The starting design was a 65-residue helical minibinder against gluconate 2-dehydrogenase subunit 3 from Flavobacteriaceae.

Target sequence, possibly one domain of the protein: MKRSTFLNRISLGTGGLLIIPAVSLVQSCSYRPTLRTTISASDSPLLDEIGETIIPTTDAVPGAKAANIGSYMVLMYEDCMTPEDQQLFVEGINELDQRASQTYGESFTTIEDVQKLELLYTIQNEAEAYYLTMEGLEKVPVHYFSLLKNLTISGYFSSKIGMMEARNYVPIPGKFESCIPYSKYDKPWAI

Starting binder: SFIERLIEIAEGKKENYPEYSEFWKNFLKKVLEQKKKGKLSKEDRHELQKELDKIFLKMYKDLFG

Folding the sequences together gives this model.
């Protein structure tokens, strides 16, 4: 991998390979989300929608909203995240909501469920591509979607629902299956 | 509090997921050792939470594959 290409991707500080391309200016957006500098309880509805898209309600088990995933993410942001992870989380949430605005004209919270899934699947594919370009590097900055998936998994399994119901969860192949292999990157949020 | 949340999680998971009992026993031991110190910095909370997340990530991969 070329050193200049790597540094350009990292120096933007927007979650790695999520360099906002200049061509995004051609997308007409009717919704312009407010850029956050922190995460608070007022962001729980958006975080609930993100988590529920990652771990959806099925006929077999409740989804992430039933686990109060938005409140969990706010708690982790406040109590446990390093300043670096906090910045990554805020920038990632802003980027995701801006992507919803640019692609569908509405906030992530208000777009259709199919659109939510399409967007997160696209972002997951970008995160996978990002990690492939970083193959062989000793230390790899975490993609913000990896952070969101890990938070969703951790919050779900630490909830009362995760204690009692998750054992009966039937995997849905092709839908956010298997997190990007963290063993390849050792510590994805690099402490 | 943070420590009480981790104790509750570890004890509940130990009961409900006996195939992971060694991981939960070891984690609970670390949490109780940290409780004895009496001070819990944000960095300490981050490290304990990171260890918990690794256990959940392993469980997720084992159960949902």
């Amino acid at each position: 991998m070329k050193r200049s290409t790597f540094l350009n991707r990292i120096s933007l500080g927007t979650g790695g390979l999520l360099i906002i391309p200049a061509v995004s200016l051609v997308q007409s957006c009717s919704y312009r989300p407010t850029l956050r500098t922190t995460i608070s309880a007022s962001d729980s509805p958006l975080l609930d929608e993100i988590g529920e898209t990652i771990i959806p309600t099925t006929d077999a088990v409740p989804g992430a909203k039933a686990a109060n995933i938005g409140s969990y993410m706010v708690l982790m942001y406040e109590d446990c995240m390093t300043p670096e992870d906090q910045q990554l989380f805020v920038e990632g949430i802003n980027e995701l909501d801006q992507r919803a605005s640019q692609t569908y004209g509405e906030s992530f919270t208000t777009i259709e469920d199919v659109q939510k899934l399409e967007l997160l699947y696209t972002i997951q594919n970008e995160a996978e591509a990002y990690y492939l370009t970083m193959e062989g590097l000793e230390k790899v900055p975490v993609h913000y979607f990896s952070l969101l998936k890990n938070l969703t998994i951790s919050g779900y399994f630490s909830s009362k629902i995760g204690m009692m119901e998750a054992r009966n969860y039937v995997p849905i192949p092709g839908k956010f299956e298997s997190c990007i292999p963290y063993s390849k990157y050792d510590k994805p949020w690099a402490i | 509090s943070f420590i009480e949340r981790l104790i509750e999680i570890a004890e509940g998971k130990k009961e409900n997921y006996p195939e992971y009992s060694e991981f939960w026993k070891n984690f609970l031991k670390k949490v109780l050792e940290q409780k004895k110190k009496g001070k819990l910095s944000k960095e300490d909370r981050h490290e304990l939470q990171k260890e918990l997340d690794k256990i959940f990530l392993k469980m997720y991969k084992d159960l949902f594959g």

The binder lay against the target with its first and third helices. The third ran from the target's Asp79 and Cys80 to a largely nonpolar patch around Ile153 and Phe157, while the first helix and the following loop covered the target's Met163 and Arg167. All structures and binding effects here are model predictions, and experiments might show something different.

## Mutant 1: G12L and H46Y

In the binder, Gly12 had no steady target contact, while His46 hydrogen-bonded to the target's Cys80 backbone and rested against Thr82. Predicted affinity fell sharply, and the starting design was kept. The mutant could not be placed reliably, so contacts cannot show which larger side chain was responsible.

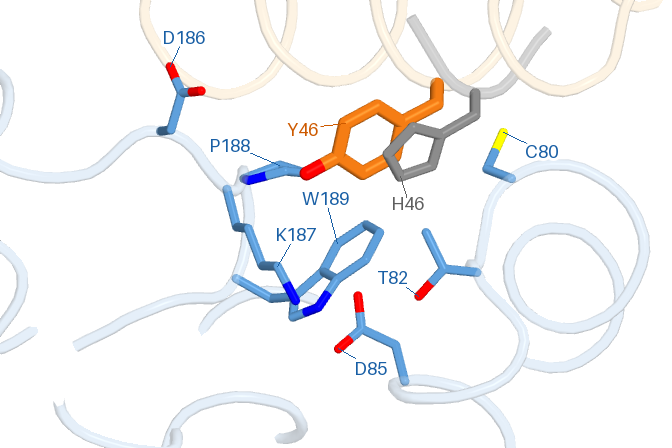
H46Y, with the old side chain gray, the new one orange and target residues, including Cys80, Thr82 and Trp189, blue. Dashes in these pictures mark polar contacts in a single prediction; the text counts only contacts that most of the models share.

## Mutant 2: K13Q and L57F

Lys13 had touched the target's Met163 and hydrogen-bonded to its backbone at Phe157 and Gly162; the binder's Leu57 lay against target Ile153. The pair came out far ahead in the prediction, and both mutations were carried forward. Gln13 lost only the Gly162 bond, and Phe57 reached the target's Asp186, Lys187 and Pro188. The larger ring may have buried more surface, but neither mutation was tested alone.

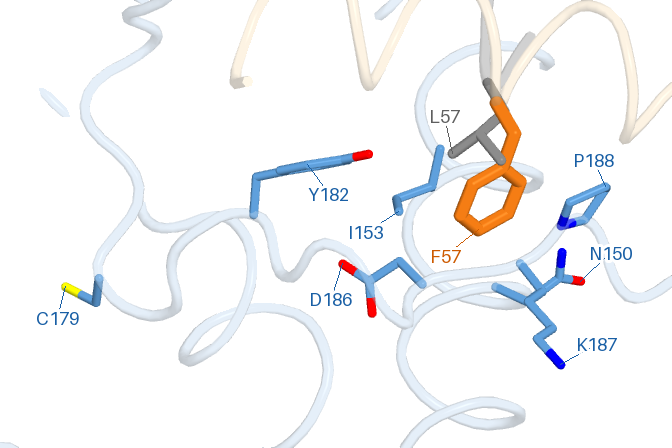
L57F among the target's Ile153, Asp186, Lys187 and Pro188.

## Mutant 3: Y17F

The binder's loop residue Tyr17 sat against the target's Met163 and Arg167, hydrogen-bonding to the latter's backbone. Without its hydroxyl, predicted affinity rose, making this the best design so far. Phe17 kept both packing partners. The ring seems to have been what mattered, and the hydrogen bond may not have repaid the cost of taking a hydroxyl out of water.

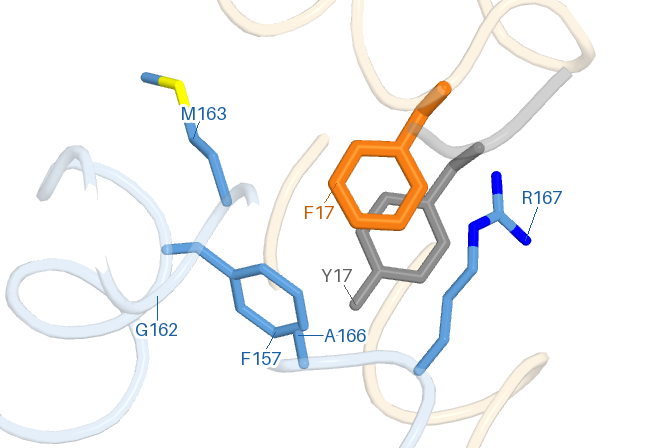
Y17F beside the target's Met163, Ala166 and Arg167.

## Mutant 4: I9V and W24A

Ile9 in the first helix touched the target's Ser158 and Met163, whereas Trp24 in the second made no lasting target contact. This mutant finished far behind in the prediction and was dropped. No dependable binding arrangement emerged. Valine may have loosened the interface, or losing tryptophan may have weakened the binder's own fold.

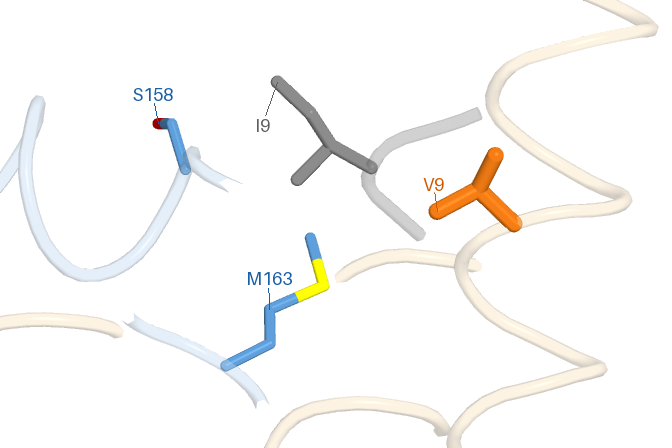
I9V, laid onto the earlier design's pose, near the target's Ser158 and Met163.

## Mutant 5: G12F and K42H

Gly12 only grazed the target's Met163, and the binder's Lys42 met target Asp79 and hydrogen-bonded to the Met81 backbone. A large fall in predicted affinity ruled the pair out. Phe12 pressed on Met163 and His42 retained the lysine's partners, but the binder shifted, and its Asn16 lost the target's Met163 and Arg167. Bulk in place of glycine may have displaced the first helix.

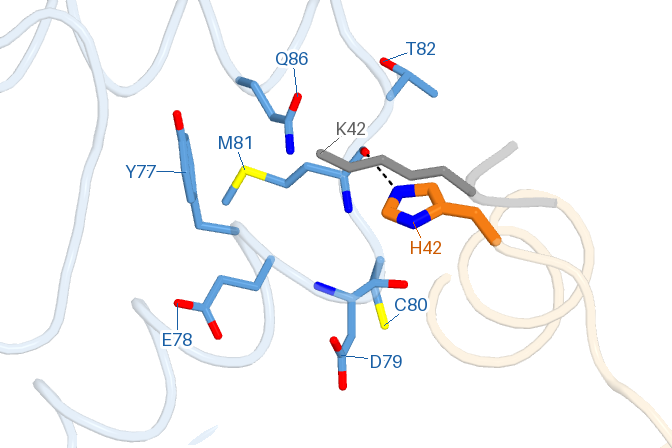
K42H with the target's Asp79, Cys80 and Met81.

## Mutant 6: D53N and Y60I

On the binder's third helix, Asp53 hydrogen-bonded to target Ser154, and Tyr60 covered target Ile153 and Phe157. The prediction put this mutant far behind the best design so far. Both replacements kept those partners, although binder residues 16 and 17 left the target's Met163. Losing the charge or the ring could have mattered; the contacts do not settle which.

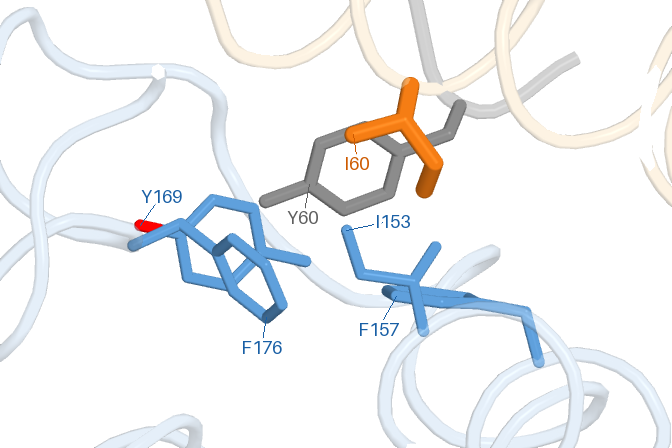
Y60I facing the target's Ile153 and Phe157.

## Mutant 7: E19Y and H46T

The binder's Glu19 formed a salt bridge with target Arg167, and its His46 engaged target Cys80 and Thr82. Predicted affinity fell steeply, and neither mutation was kept. The complex had no trustworthy geometry. Tyrosine cannot supply the charge pair, and threonine may be too short to reach the backbone as histidine did.

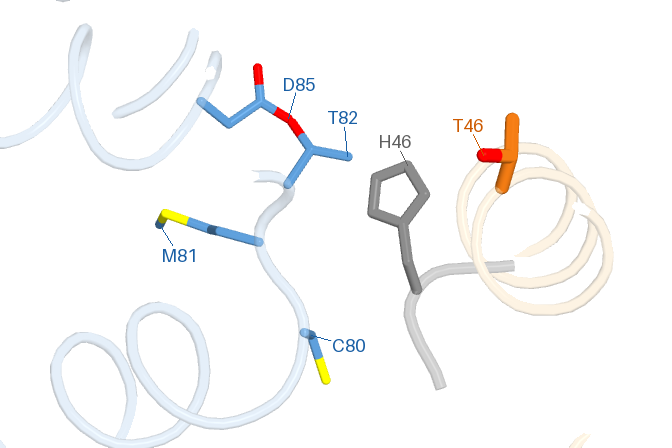
H46T, overlaid on the earlier design's pose, by the target's Cys80 and Thr82.

## Mutant 8: F2Y

Near the binder's N-terminus, Phe2 leaned on the target's Cys80. Predicted affinity was essentially unchanged, so phenylalanine stayed. Tyr2 made the same contact, suggesting that the site had room for a hydroxyl but little use for it.

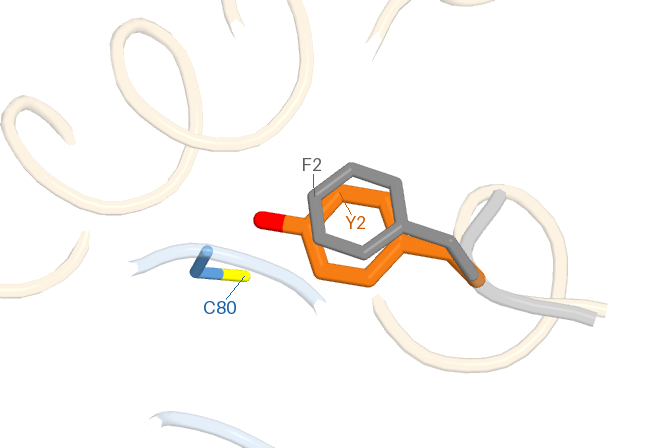
F2Y next to the target's Cys80.

## Mutant 9: Q49M and Y60F

Gln49 hydrogen-bonded to the target's Tyr72 and touched Met76 and Cys80, while the binder's Tyr60 lay on target Ile153 and Phe157. The pair came out far behind in the prediction and was set aside. Met49 gained target Trp189 but lost the Tyr72 bond, and Phe60 traded Phe157 for target Tyr182. Each mutation removed a polar group that may have helped position the helix.

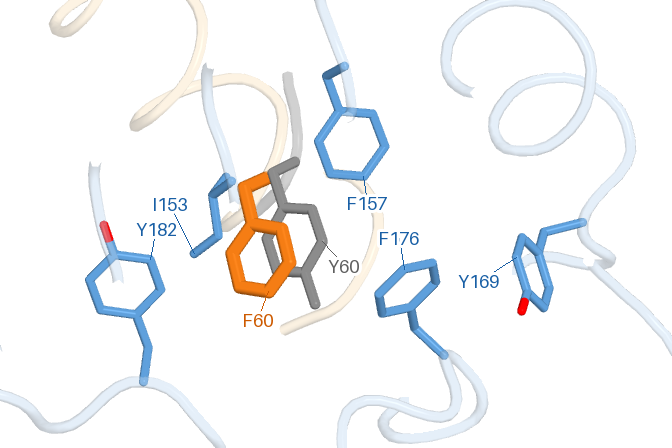
Y60F among the target's Ile153, Phe157 and Tyr182.

## Mutant 10: G12I and F64M

The binder's Gly12 brushed target Met163, and its Phe64 rested on target Tyr169. Predicted affinity fell far below that of the best design so far. Ile12 contacted Met163, and Met64 moved to the target's Ser178 and Tyr182. As with G12F, binder Asn16 lost its Met163 contact and its backbone bond to target Arg167, which hints at crowding from position 12.

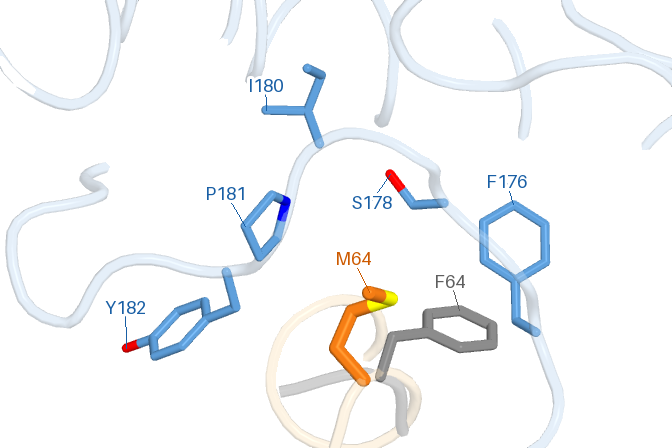
F64M, with the old binder laid onto the new pose, near the target's Ser178 and Tyr182.

## Mutant 11: F64N

Here the binder's Phe64, which touched target Tyr169, was replaced alone. The mutant came out about level in the prediction and was not adopted. Asn64 met the target's Tyr182 instead. The ring thus appeared dispensable, making G12I the likelier cause of the previous loss.

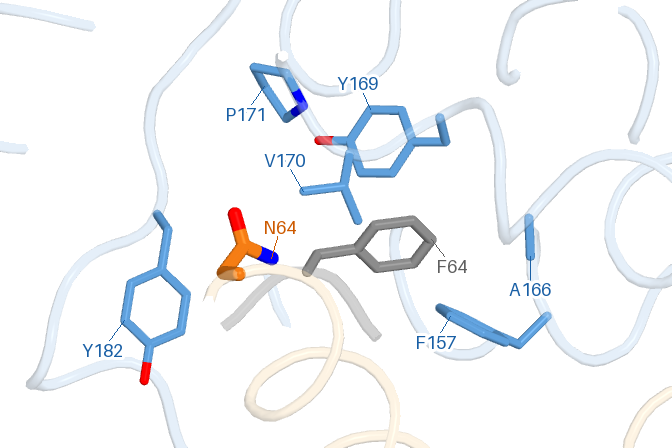
F64N with the target's Phe157, Tyr169 and Tyr182.

## Mutant 12: Q49V and F56T

Gln49 contacted the target's Tyr72, Met76 and Cys80, and the binder's Phe56 spanned target Ser154, Phe157 and Ser158. Predicted affinity fell, and both mutations were discarded. Thr56 kept the same neighbours, while Val49 touched target Met76 and Trp189 without the Tyr72 bond. That missing bond is a plausible cause, as is placing two beta-branched residues in one helix.

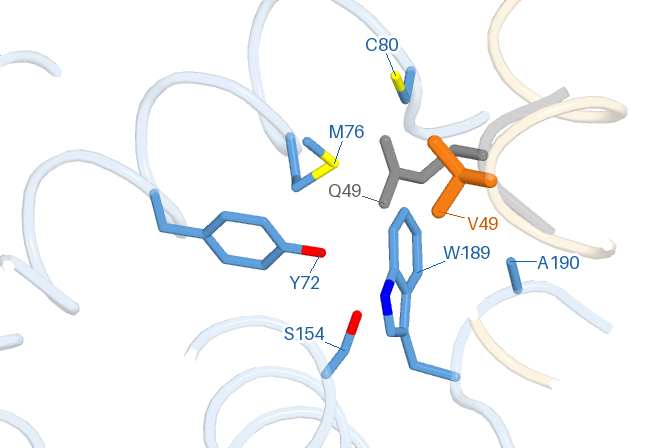
Q49V beside the target's Tyr72, Met76, Cys80 and Trp189.

## Mutant 13: Q13M and F56I

Gln13 hydrogen-bonded to the target's Phe157 backbone and touched Met163; the binder's Phe56 lay across target Ser154, Phe157 and Ser158. Predicted affinity rose, and this became the best design so far. Met13 kept only Met163, and Ile56 kept Phe157 and Ser158. Nonpolar packing may suit Met163 well enough to outweigh a lost hydrogen bond, though the gain cannot be assigned to either mutation.

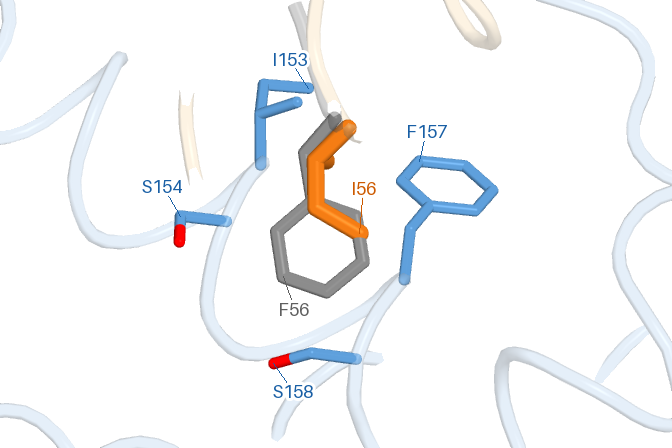
F56I against the target's Ser154, Phe157 and Ser158.

## Mutant 14: G12S and Q49F

The binder's Gly12 scarcely reached target Met163, while its Gln49 bonded to target Tyr72 beside Met76 and Cys80. In the prediction the pair landed far behind, and it was not retained. Ser12 touched Met163, and Phe49 added target Leu151 but lost the Tyr72 bond. Extra packing apparently did not offset a missing polar contact, a disturbed first helix, or both.

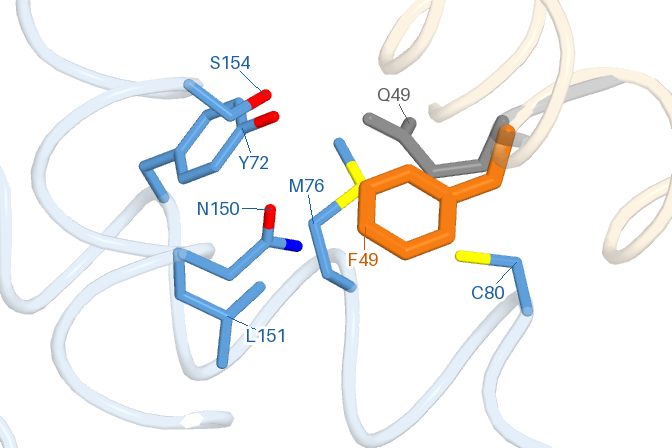
Q49F, with the old binder overlaid on the new pose, among the target's Tyr72, Met76, Cys80 and Leu151.

## Mutant 15: F2R and N16I

Phe2 now touched the target's Asp79 and Cys80, and the binder's Asn16 met target Met163 and made a backbone hydrogen bond to Arg167. The mutant came out behind the best design so far in the prediction. Ile16 preserved the asparagine's contacts, whereas Arg2 merely skimmed target Met76 and formed no salt bridge with Asp79. Lost packing at position 2 seems the likelier explanation.

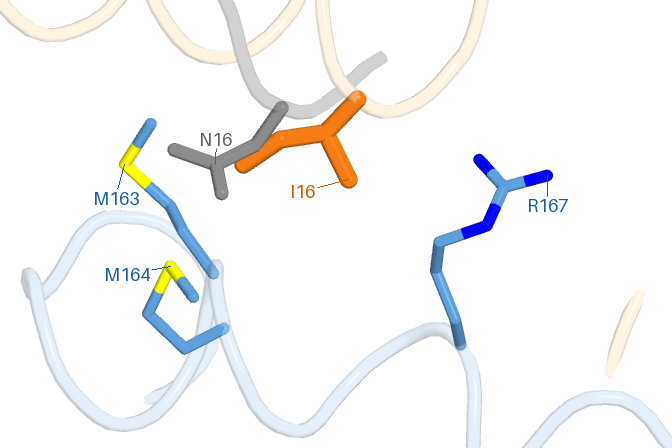
N16I near the target's Met163, Met164 and Arg167.

## Mutant 16: R45I and K50R

Arg45 lay along the target's Asp79 and hydrogen-bonded to its backbone; the binder's Lys50 had no regular partner. Predicted affinity fell heavily, so neither mutation was kept. Ile45 touched target Cys80 instead, Arg50 stayed unengaged, and binder Lys42 lost its hold on target Asp79 and Met81. This suggests that Arg45 supported a polar network around the acidic residue.

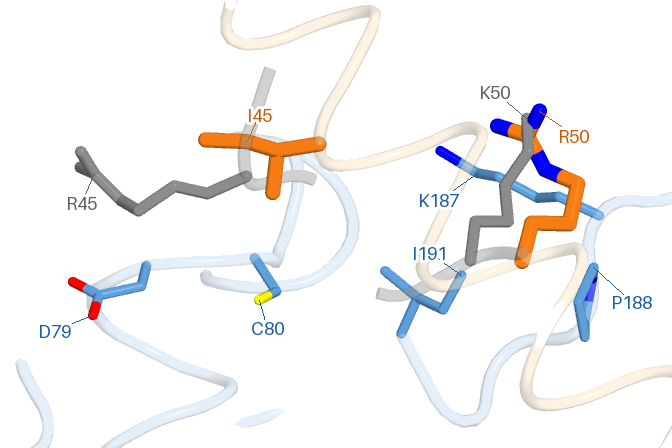
R45I and K50R with the target's Asp79, Cys80, Lys187 and Pro188.

## Mutant 17: I9F and L63Y

Ile9 sat against the target's Ser158 and Met163, while the binder's Leu63 no longer made steady contact. The prediction placed this mutant far behind, and it was rejected. No reliable complex was found to explain why. Together with I9V, the result suggests a size restriction at position 9, although both mutants carried a second mutation.

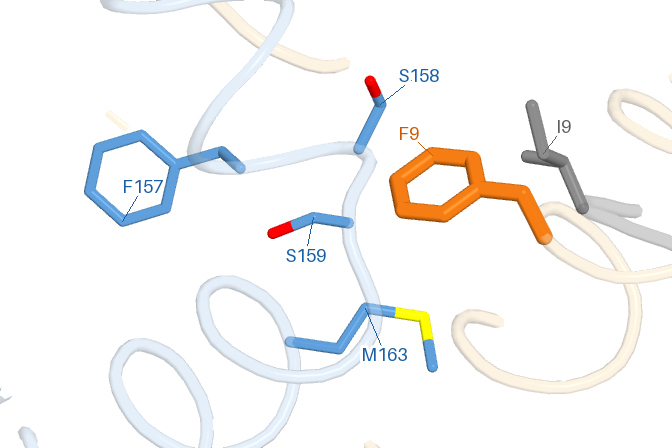
I9F by the target's Phe157, Ser158 and Met163.

## Mutant 18: I56N

The binder's Ile56 rested on the target's Phe157 and Ser158. With asparagine there, predicted affinity fell, and isoleucine stayed. Asn56 hydrogen-bonded to Ser158 but left Phe157, so the new bond probably did not compensate for the lost nonpolar packing.

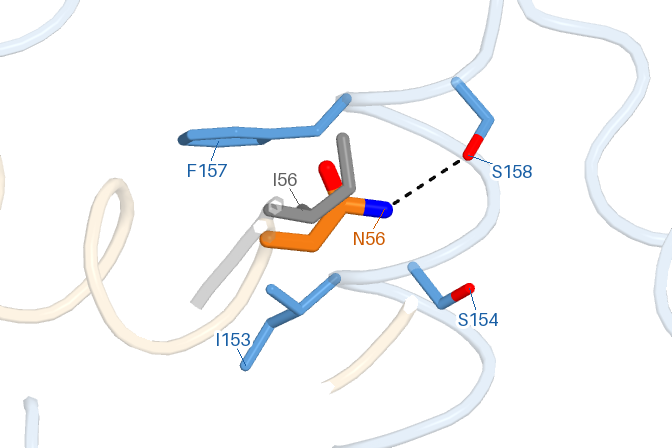
I56N facing the target's Ile153, Ser154, Phe157 and Ser158.

## The final design and what the target wants

Mutant 13 was the best overall, far ahead of the start in the prediction. Its net mutations were K13M, Y17F, F56I and L57F.

Final binder: SFIERLIEIAEGMKENFPEYSEFWKNFLKKVLEQKKKGKLSKEDRHELQKELDKIIFKMYKDLFG

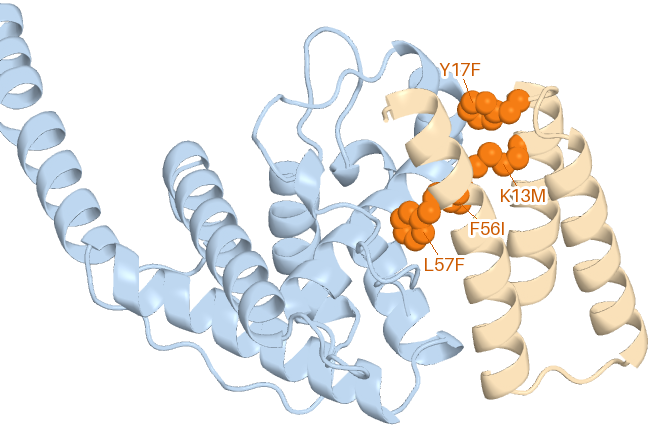
The whole final complex, with the target pale blue, the binder pale orange and side chains that differ from the start as orange spheres.

The predictions favored nonpolar side chains around the target's Met163, supplied by the binder's Ile9, Met13 and Phe17; only Y17F was isolated as a gain. They also favored hydrophobic cover for the target helix from Asn150 to Ser158, supplied by binder Ile56, Phe57 and Tyr60. In the final model Phe57 sat on target Asn150 and Ile153, so its earlier contacts may not have been essential.

Elsewhere, the favored designs kept their polar contacts: binder Gln49 to target Tyr72, Asp53 to target Ser154, Glu19 to target Arg167, and Lys42, Arg45 and His46 to the target backbone from Asp79 to Met81. Binder position 64 tolerated asparagine, and position 2 accepted either phenylalanine or tyrosine.

The predictions argued directly against asparagine at binder position 56. On the weaker evidence of paired mutations, they also favored leaving Gly12 alone, neither shrinking nor enlarging Ile9, and not trading the hydrogen bonds at positions 45 and 49 for nonpolar packing.